Nanobody designs against the bacterial sulfur reduction protein DsrE

The starting design is a nanobody (VHH): QVQLQESGGGLVQAGGSLRLSCTTSGFTSNVYRLSWFRQAPGEEREFVGEISLLRDTTRYADSVKGRFTISRDNAKNTFYLQMNSLKTEDTAVYYCARGKTVRPSTYVEDYDPWGQGTQVTVSS

Its target is this DsrE sequence, possibly one domain of the protein: MELTMIICQNVPEVIWNAFRLANMMLEEMDDVSIFLNGPSVKYQDLDSEQFPLNELAKIFTLSEGRLFA

A model of the two together, with the target as the first chain:
Amino acid sequence: MELTMIICQNVPEVIWNAFRLANMMLEEMDDVSIFLNGPSVKYQDLDSEQFPLNELAKIFTLSEGRLFA
Amino acid sequence: QVQLQESGGGLVQAGGSLRLSCTTSGFTSNVYRLSWFRQAPGEEREFVGEISLLRDTTRYADSVKGRFTISRDNAKNTFYLQMNSLKTEDTAVYYCARGKTVRPSTYVEDYDPWGQGTQVTVSS
Repeated sequence: MELTMIICQNVPEVIWNAFRLANMMLEEMDDVSIFLNGPSVKYQDLDSEQFPLNELAKIFTLSEGRLFA
Repeated sequence: QVQLQESGGGLVQAGGSLRLSCTTSGFTSNVYRLSWFRQAPGEEREFVGEISLLRDTTRYADSVKGRFTISRDNAKNTFYLQMNSLKTEDTAVYYCARGKTVRPSTYVEDYDPWGQGTQVTVSS
């Protein structure tokens, strides 16, 4: 299965949940692309211990996820 | 970097049980898949089973299915391998390892880092 997600918001929890879902789909051997639209392109500024966006994005791309801005 | 440490190995009679532990420490925010492997003398490392921390699900090699169970305790940063109905063929050094990606794999090159291993010896 192939999924494309478009993230438009810069709310840390929203981006965090989007990356978690994307990684779960990659684990199921699905293909996933993420487009960062608008303020979400700066998601790295929102990284935190509670919302480890940078590590989730890193494992996403290492797992053959495609990340676009 | 994440660090992995196995414990709980020992000598057990065939038909017995043993529980191994793998404790994760250090940088743990990139740990999403943990696996057990084993290596008998003169053999290559063999996949035993895994737990997905994303889905909280487990998978096992056919040779141990029904006898071994993987579980975890997030409060202690530890996951376990409960080994029941042990056979002499289960004699090996047991390793825990972190998957490099979220993609499932039984290949050793898809794991980094590894623990140092714990010896399990099953006597007849």

Residues are numbered sequentially along each chain, not by an antibody scheme. The nanobody sits on a mostly helical surface. In CDR1, F27 lies against target E55, and Y32 against target L56 and I59. In CDR2, S52 hydrogen-bonds to target E27, L54 covers target N23 and M24, and R55 pairs with target E28. CDR3 residues T101 to P104 span the target's surface from around L26 to around S63. All structures and binding effects here come from computation, not experiment. Each design is built from the best so far, the incumbent, and compared with it.

1. S29H+S52Y+T101L. S29 grazes target E55, S52 hydrogen-bonds to target E27, and T101 rests on target L62 and S63. By the model, this design is far less likely to bind, and the start remains the incumbent. No reliable binding geometry emerges. Added bulk may be the problem, but no single replacement can be blamed.

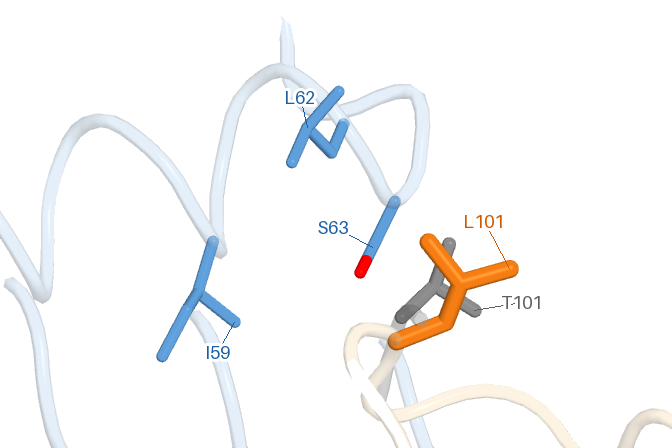
T101L beside target I59, L62 and S63, with the old side chain in gray, the new one in orange and target residues in blue. Dashes in these pictures mark polar contacts in a single prediction; the text counts only contacts that most of the models share.

2. L54Y. The CDR2 leucine lies against target N23 and M24. The result is a poorer predicted binder and is set aside. The tyrosine keeps only target N23, and binder Y32 loses target L56, although CDR3 gains contact with target S63 and M29. The larger ring seems to fit poorly among the present loop residues.

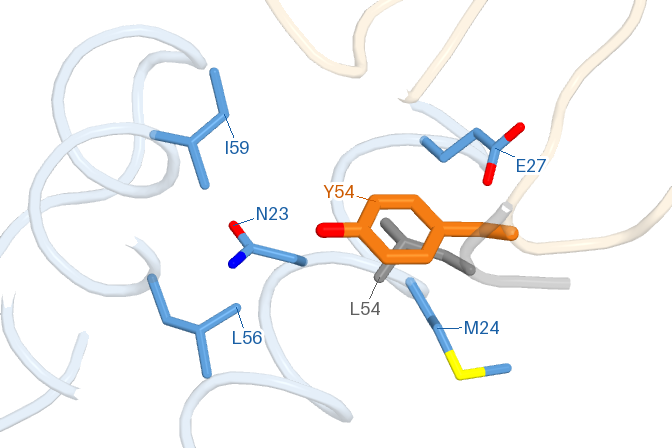
L54Y with target N23, M24, E27, L56 and I59.

3. Y32T+V102Y. Y32 touches target L56 and I59. V102 sits among target N23, L26, E27 and I59, with a backbone hydrogen bond to target S63. The predicted effect is strongly negative, so the incumbent stays. The nanobody has no dependable placement. Lost aromatic surface in CDR1 or crowding in CDR3 could be responsible.

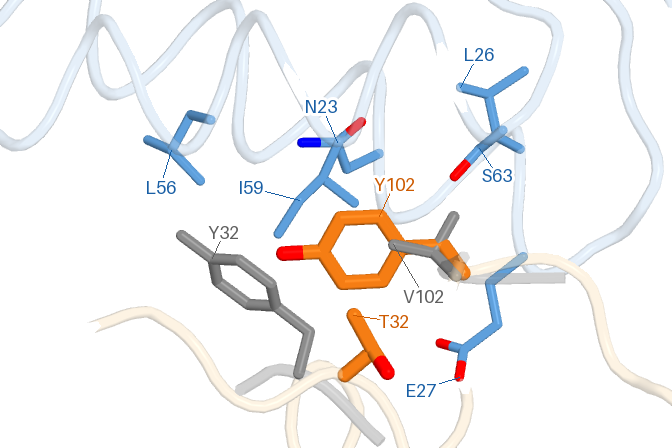
V102Y and Y32T near target N23, L26, L56 and I59.

4. R55K+V102E. R55 touches target E27 and forms a salt bridge with target E28, while V102 nestles by target L26 and I59. This design is far inferior by the score and is dropped. Its contacts cannot be assigned. Lysine preserves the positive charge, so the likelier cause is glutamate in a partly hydrophobic site beside acidic target E27.

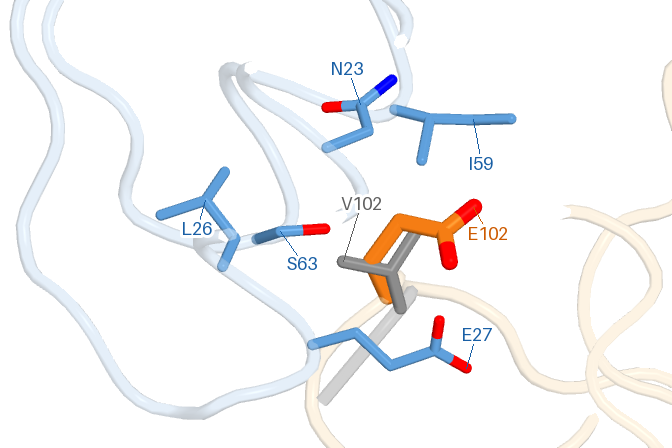
V102E among target N23, L26, E27, I59 and S63.

5. L54H+R55H. L54 covers target N23 and M24, and R55 engages target E27 and E28. Binding is much less likely by the model, and neither replacement is kept. No clear complex results. Histidines, mostly uncharged at neutral pH, may stand in poorly for a hydrophobic side chain and its long, charged neighbor.

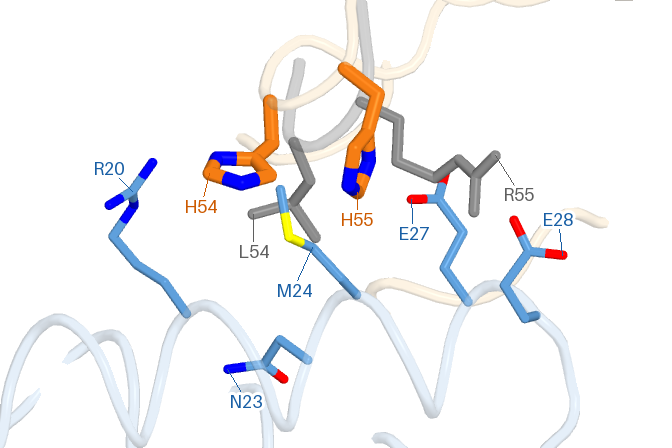
R55H and L54H laid onto the earlier design's pose, near target N23, M24, E27 and E28.

6. V102I+P104D. V102 contacts target N23, L26, E27 and I59, and P104 leans on target E27. The pair gives a far poorer predicted binder, leaving the incumbent in place. Its orientation is uncertain. Aspartate may repel target E27 and loosen a loop that proline stiffens, or isoleucine may be too large.

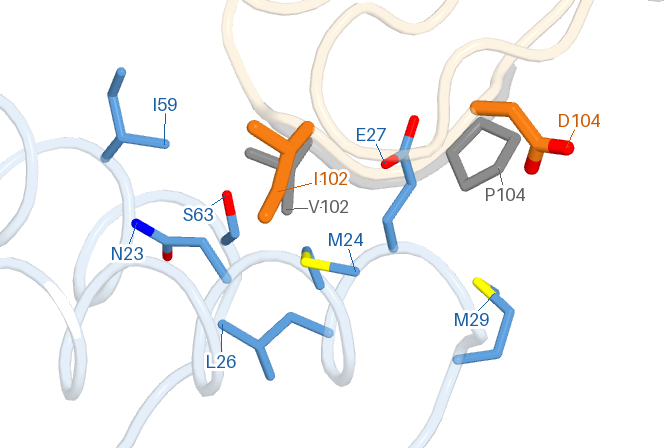
V102I and P104D beside target N23, L26, E27, M29 and I59.

7. T28S+R33N+L54Y. T28 and R33, both in CDR1, make no lasting target contact, while L54 touches target N23 and M24. This design is far superior by the score and becomes the incumbent. S28 touches target P52 and hydrogen-bonds to target E55 through both backbone and side chain. N33 hydrogen-bonds to target E27, and Y54 spreads over target R20, N23, M24 and L56. Binder V31 settles onto target P52, E55 and L56, while Y32 gives up target L56 and R103 loses its salt bridge to target D31. Since L54Y alone is unfavorable, the CDR1 replacements probably reseat the loop in a way that accommodates the ring.

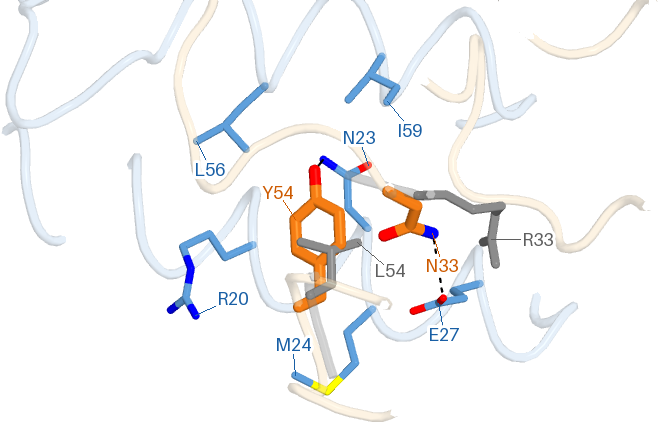
L54Y and R33N with target R20, N23, M24, E27 and L56.

8. F27T+V102I+R103Y. F27 only brushes target E55, and V102 sits by target L26 and I59. R103 hydrogen-bonds to the backbone of target L26, D30 and S63, lies along target M29 and pairs with target E64. The predicted effect is sharply negative, and design 7 stands. No trustworthy interface remains to inspect. V102I also appears in design 6, which makes it a suspect without isolating it.

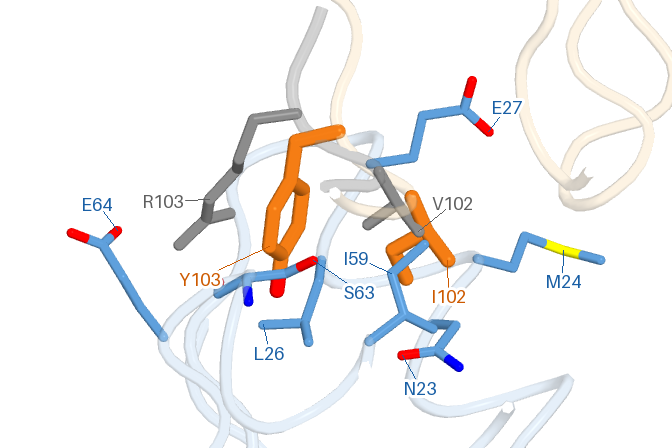
R103Y and V102I laid onto the earlier design's pose, near target L26, E27, S63 and E64.

9. F27R+S28T+R103K. F27 skims target E55, S28 holds target P52 and E55, and R103 bonds to the target backbone and to target E64. The model makes this design far less likely to bind, and it is discarded. It finds no settled position. Threonine's branch may disturb CDR1, or losing phenylalanine may alter that loop's fold, but the causes cannot be separated.

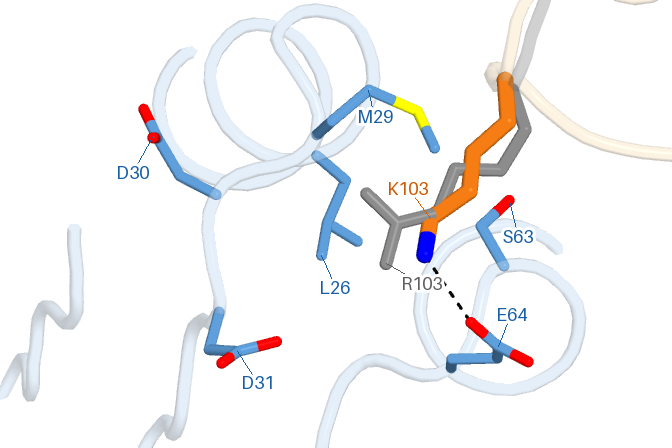
R103K beside target L26, M29, D30, D31, S63 and E64.

10. S28H+V102Y. S28 hydrogen-bonds to target E55 beside target P52, and V102 fits between target N23, L26, E27 and I59. The result is a much poorer predicted binder and is not retained. There is no credible docked arrangement. Both replacements put rings where small side chains sit, so crowding is plausible.

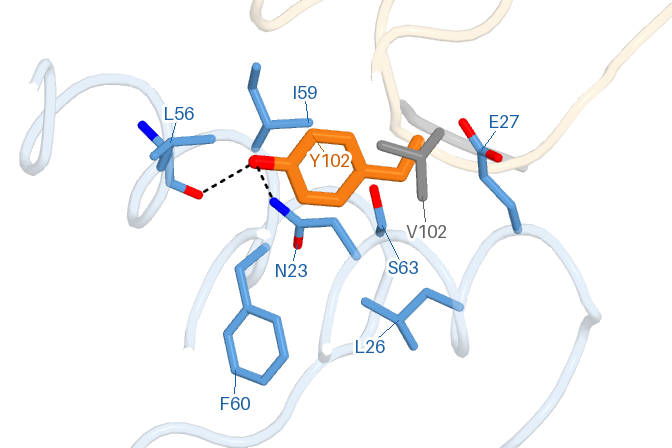
V102Y among target N23, L26, L56, I59 and F60.

11. R55L. The arginine lies along target M24, E27 and E28, forming a salt bridge with the last. The predicted effect is about neutral, and the incumbent keeps arginine. Leucine still touches target E27 and E28, while binder R103 gains a salt bridge to target D31 and contact with target S63. The charge pair at binder position 55 appears dispensable, or its loss is offset.

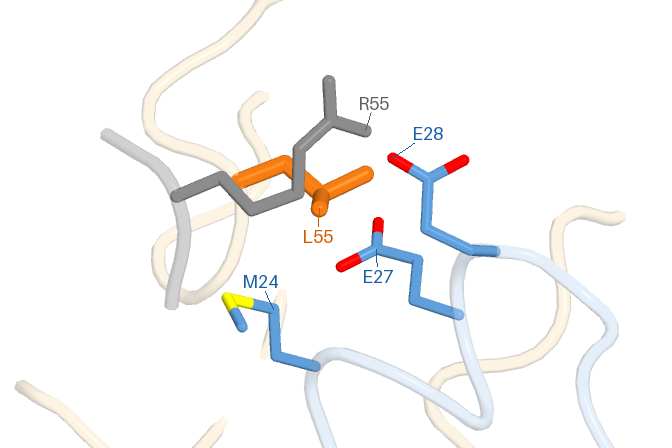
R55L next to target M24, E27 and E28.

12. Y54L+P104R. Y54 covers target R20, N23, M24 and L56, and P104 touches target E27. Inferior by the score, this design is set aside. R104 forms a salt bridge with target E27, and V31 reaches target I59. However, L54 misses target L56, N33 loses its bond to target E27, and T101 leaves target L62. The new arginine may displace the asparagine, and the smaller leucine may also contribute.

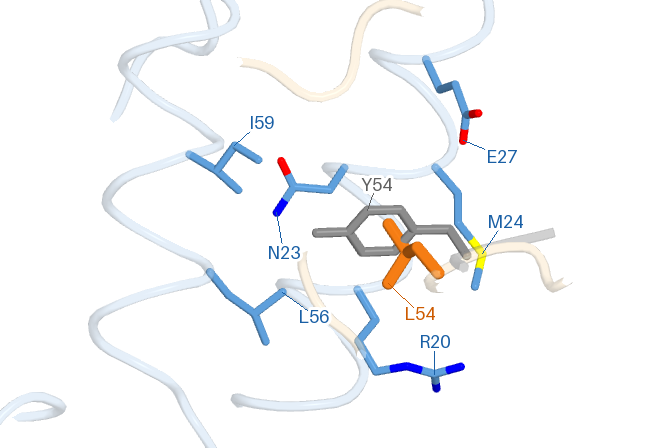
Y54L with target R20, N23, M24 and L56.

13. S52Y. This CDR2 serine hydrogen-bonds to target E27. Binding becomes far less likely by the model, so serine stays. The tyrosine touches target E27 without that bond, and binder L53 makes a backbone hydrogen bond there instead. V31, Y32 and Y54 lose their packing against target P52, E55 and L56, respectively. The ring probably pushes neighboring residues out of place, which could also account for design 1.

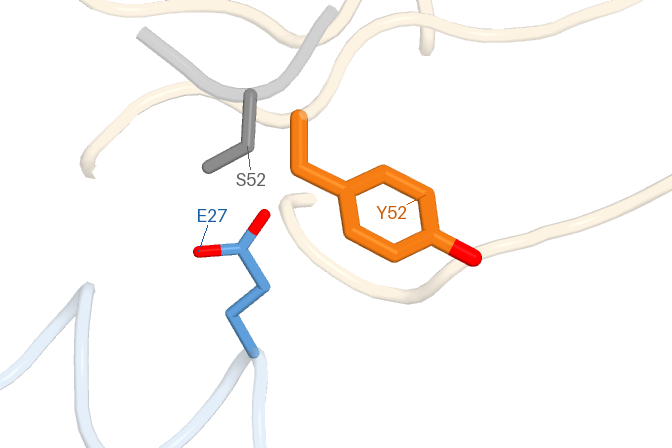
S52Y beside target E27.

14. Y32F+Y54N. Y32 hydrogen-bonds to target E55 and rests on target I59, while Y54 stretches from target R20 to L56. The predicted effect is negative, and both tyrosines stay. F32 retains only target I59, and N54 only target M24. Binder N33 also loses its bond to target E27. The missing hydroxyl at 32 and the reduced surface at 54 may both matter.

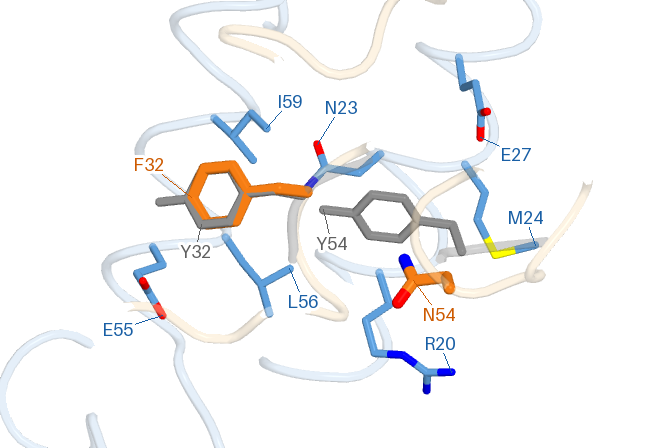
Y54N and Y32F near target R20, N23, M24, E55, L56 and I59.

15. S28Q. The serine touches target P52 and bonds to target E55 through backbone and side chain. The design is a poorer predicted binder and is dropped. Glutamine keeps the packing and the backbone bond but loses the side-chain bond. It is probably too long to present its polar group where serine's hydroxyl meets the carboxylate.

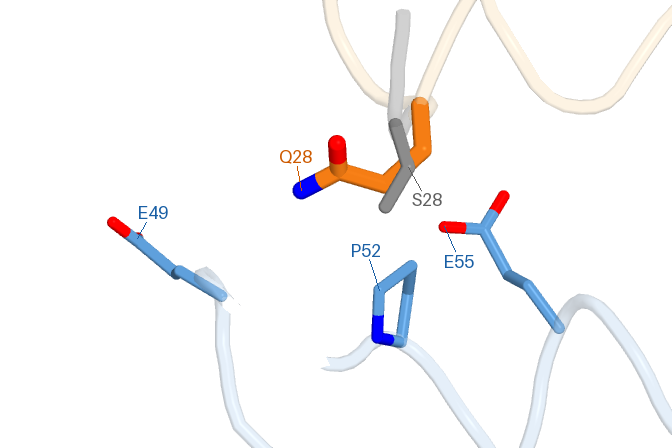
S28Q with target E49, P52 and E55.

16. G99A+T101H. In CDR3, G99 makes glancing contact with target I59, and T101 rests on target L62 and S63. This design is more likely to bind, by the model, and becomes the incumbent. H101 keeps the same partners, while A99 has no persistent contact. R103 gains a salt bridge to target D31 and contact with target S63, and V102 loses target I59. Histidine may cover the helix end better, or alanine may stiffen the loop.

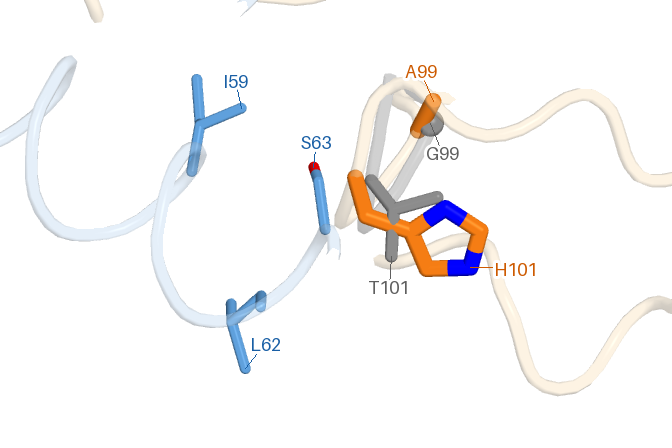
T101H and G99A beside target I59, L62 and S63.

17. L53V. This CDR2 leucine meets target R20 through a backbone hydrogen bond. The predicted effect is positive, and valine joins the incumbent. The same bond persists, so the contacts do not explain the gain. A compact, branched side chain may support the loop's shape.

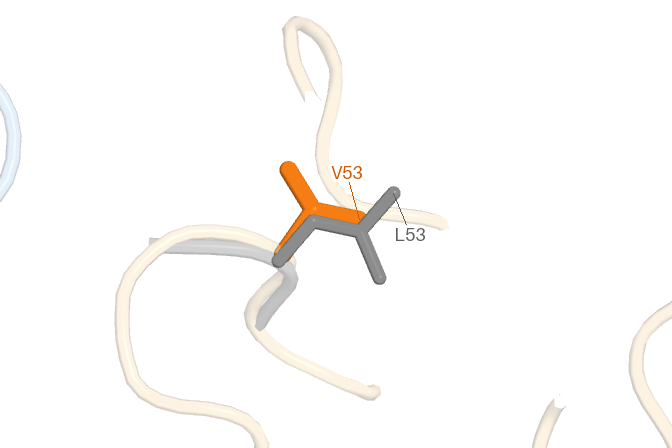
L53V, with no target residue close enough to be drawn.

18. R103M. The arginine bonds to the backbone of target L26, D30 and S63, lies along target M29, and forms salt bridges with target D31 and E64. The design is roughly level by the score, and the incumbent is unchanged. Methionine touches target M29, S63 and E64 without any of those polar bonds. A long, flexible side chain may suffice, perhaps because arginine's bonds only repay the cost of shedding water.

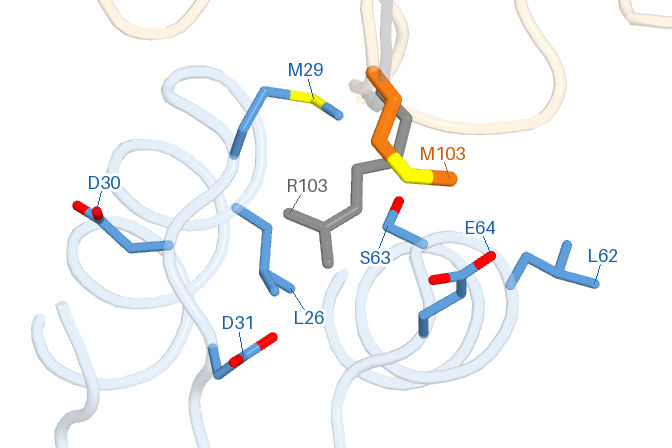
R103M among target L26, M29, D30, D31, S63 and E64.

19. N33R. The asparagine hydrogen-bonds to target E27. Restoring the starting arginine gives a far poorer predicted binder, so asparagine stays. R33 forms a salt bridge with target E27, but binder S28 loses its contact with target P52 and its hydrogen bonds to target E55. The longer side chain seems to lift CDR1 away, suggesting that R33N matters to the gain in design 7.

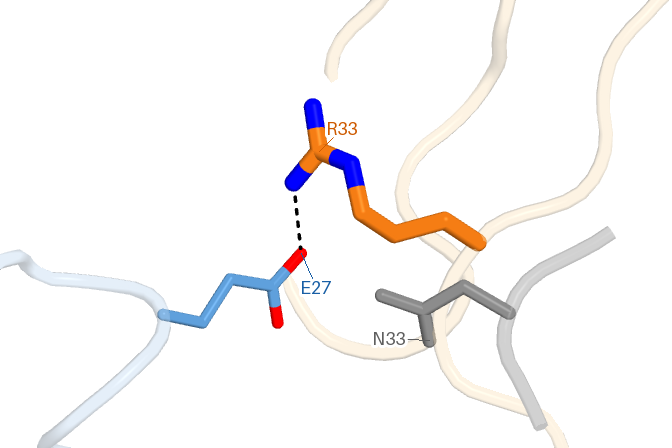
N33R beside target E27.

The best design overall is design 17, a far better predicted binder than the start, with a confidently modelled interface. It carries T28S+R33N+L53V+L54Y+G99A+T101H.

Final sequence: QVQLQESGGGLVQAGGSLRLSCTTSGFSSNVYNLSWFRQAPGEEREFVGEISVYRDTTRYADSVKGRFTISRDNAKNTFYLQMNSLKTEDTAVYYCARAKHVRPSTYVEDYDPWGQGTQVTVSS

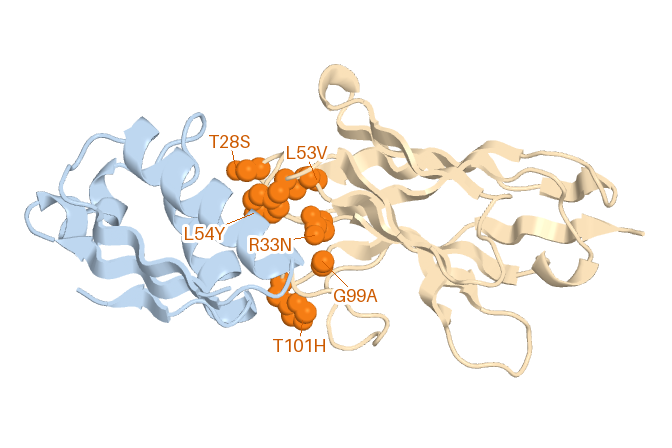
The whole final complex, with the target in pale blue, the binder in pale orange and side chains that differ from the start as orange spheres.

The predictions favor short, neutral hydrogen-bonding side chains against the target's glutamates: binder S28 at target E55, and binder N33 and S52 at target E27. The larger residue tried alone at each position is unfavorable, even when it adds a salt bridge. Around these, binder V31 and Y32 cover the target from P52 to I59. Binder Y54 spans target R20, N23, M24 and L56, but is favored only alongside the altered CDR1. Valine is preferred to leucine at binder position 53.

In CDR3, the predictions favor A99 and H101 as a pair, with the histidine on target L62 and S63, and a compact V102 against target N23, L26 and E27. Every design replacing that valine fares far worse, though always with other replacements present. Binder positions 55 and 103 tolerate leucine and methionine, respectively, so packing may count for more than charge there. By these predictions, the things to avoid are bulk at the short polar positions, disturbance of binder V102 or P104, and new charge pairs gained at the expense of CDR1's contacts.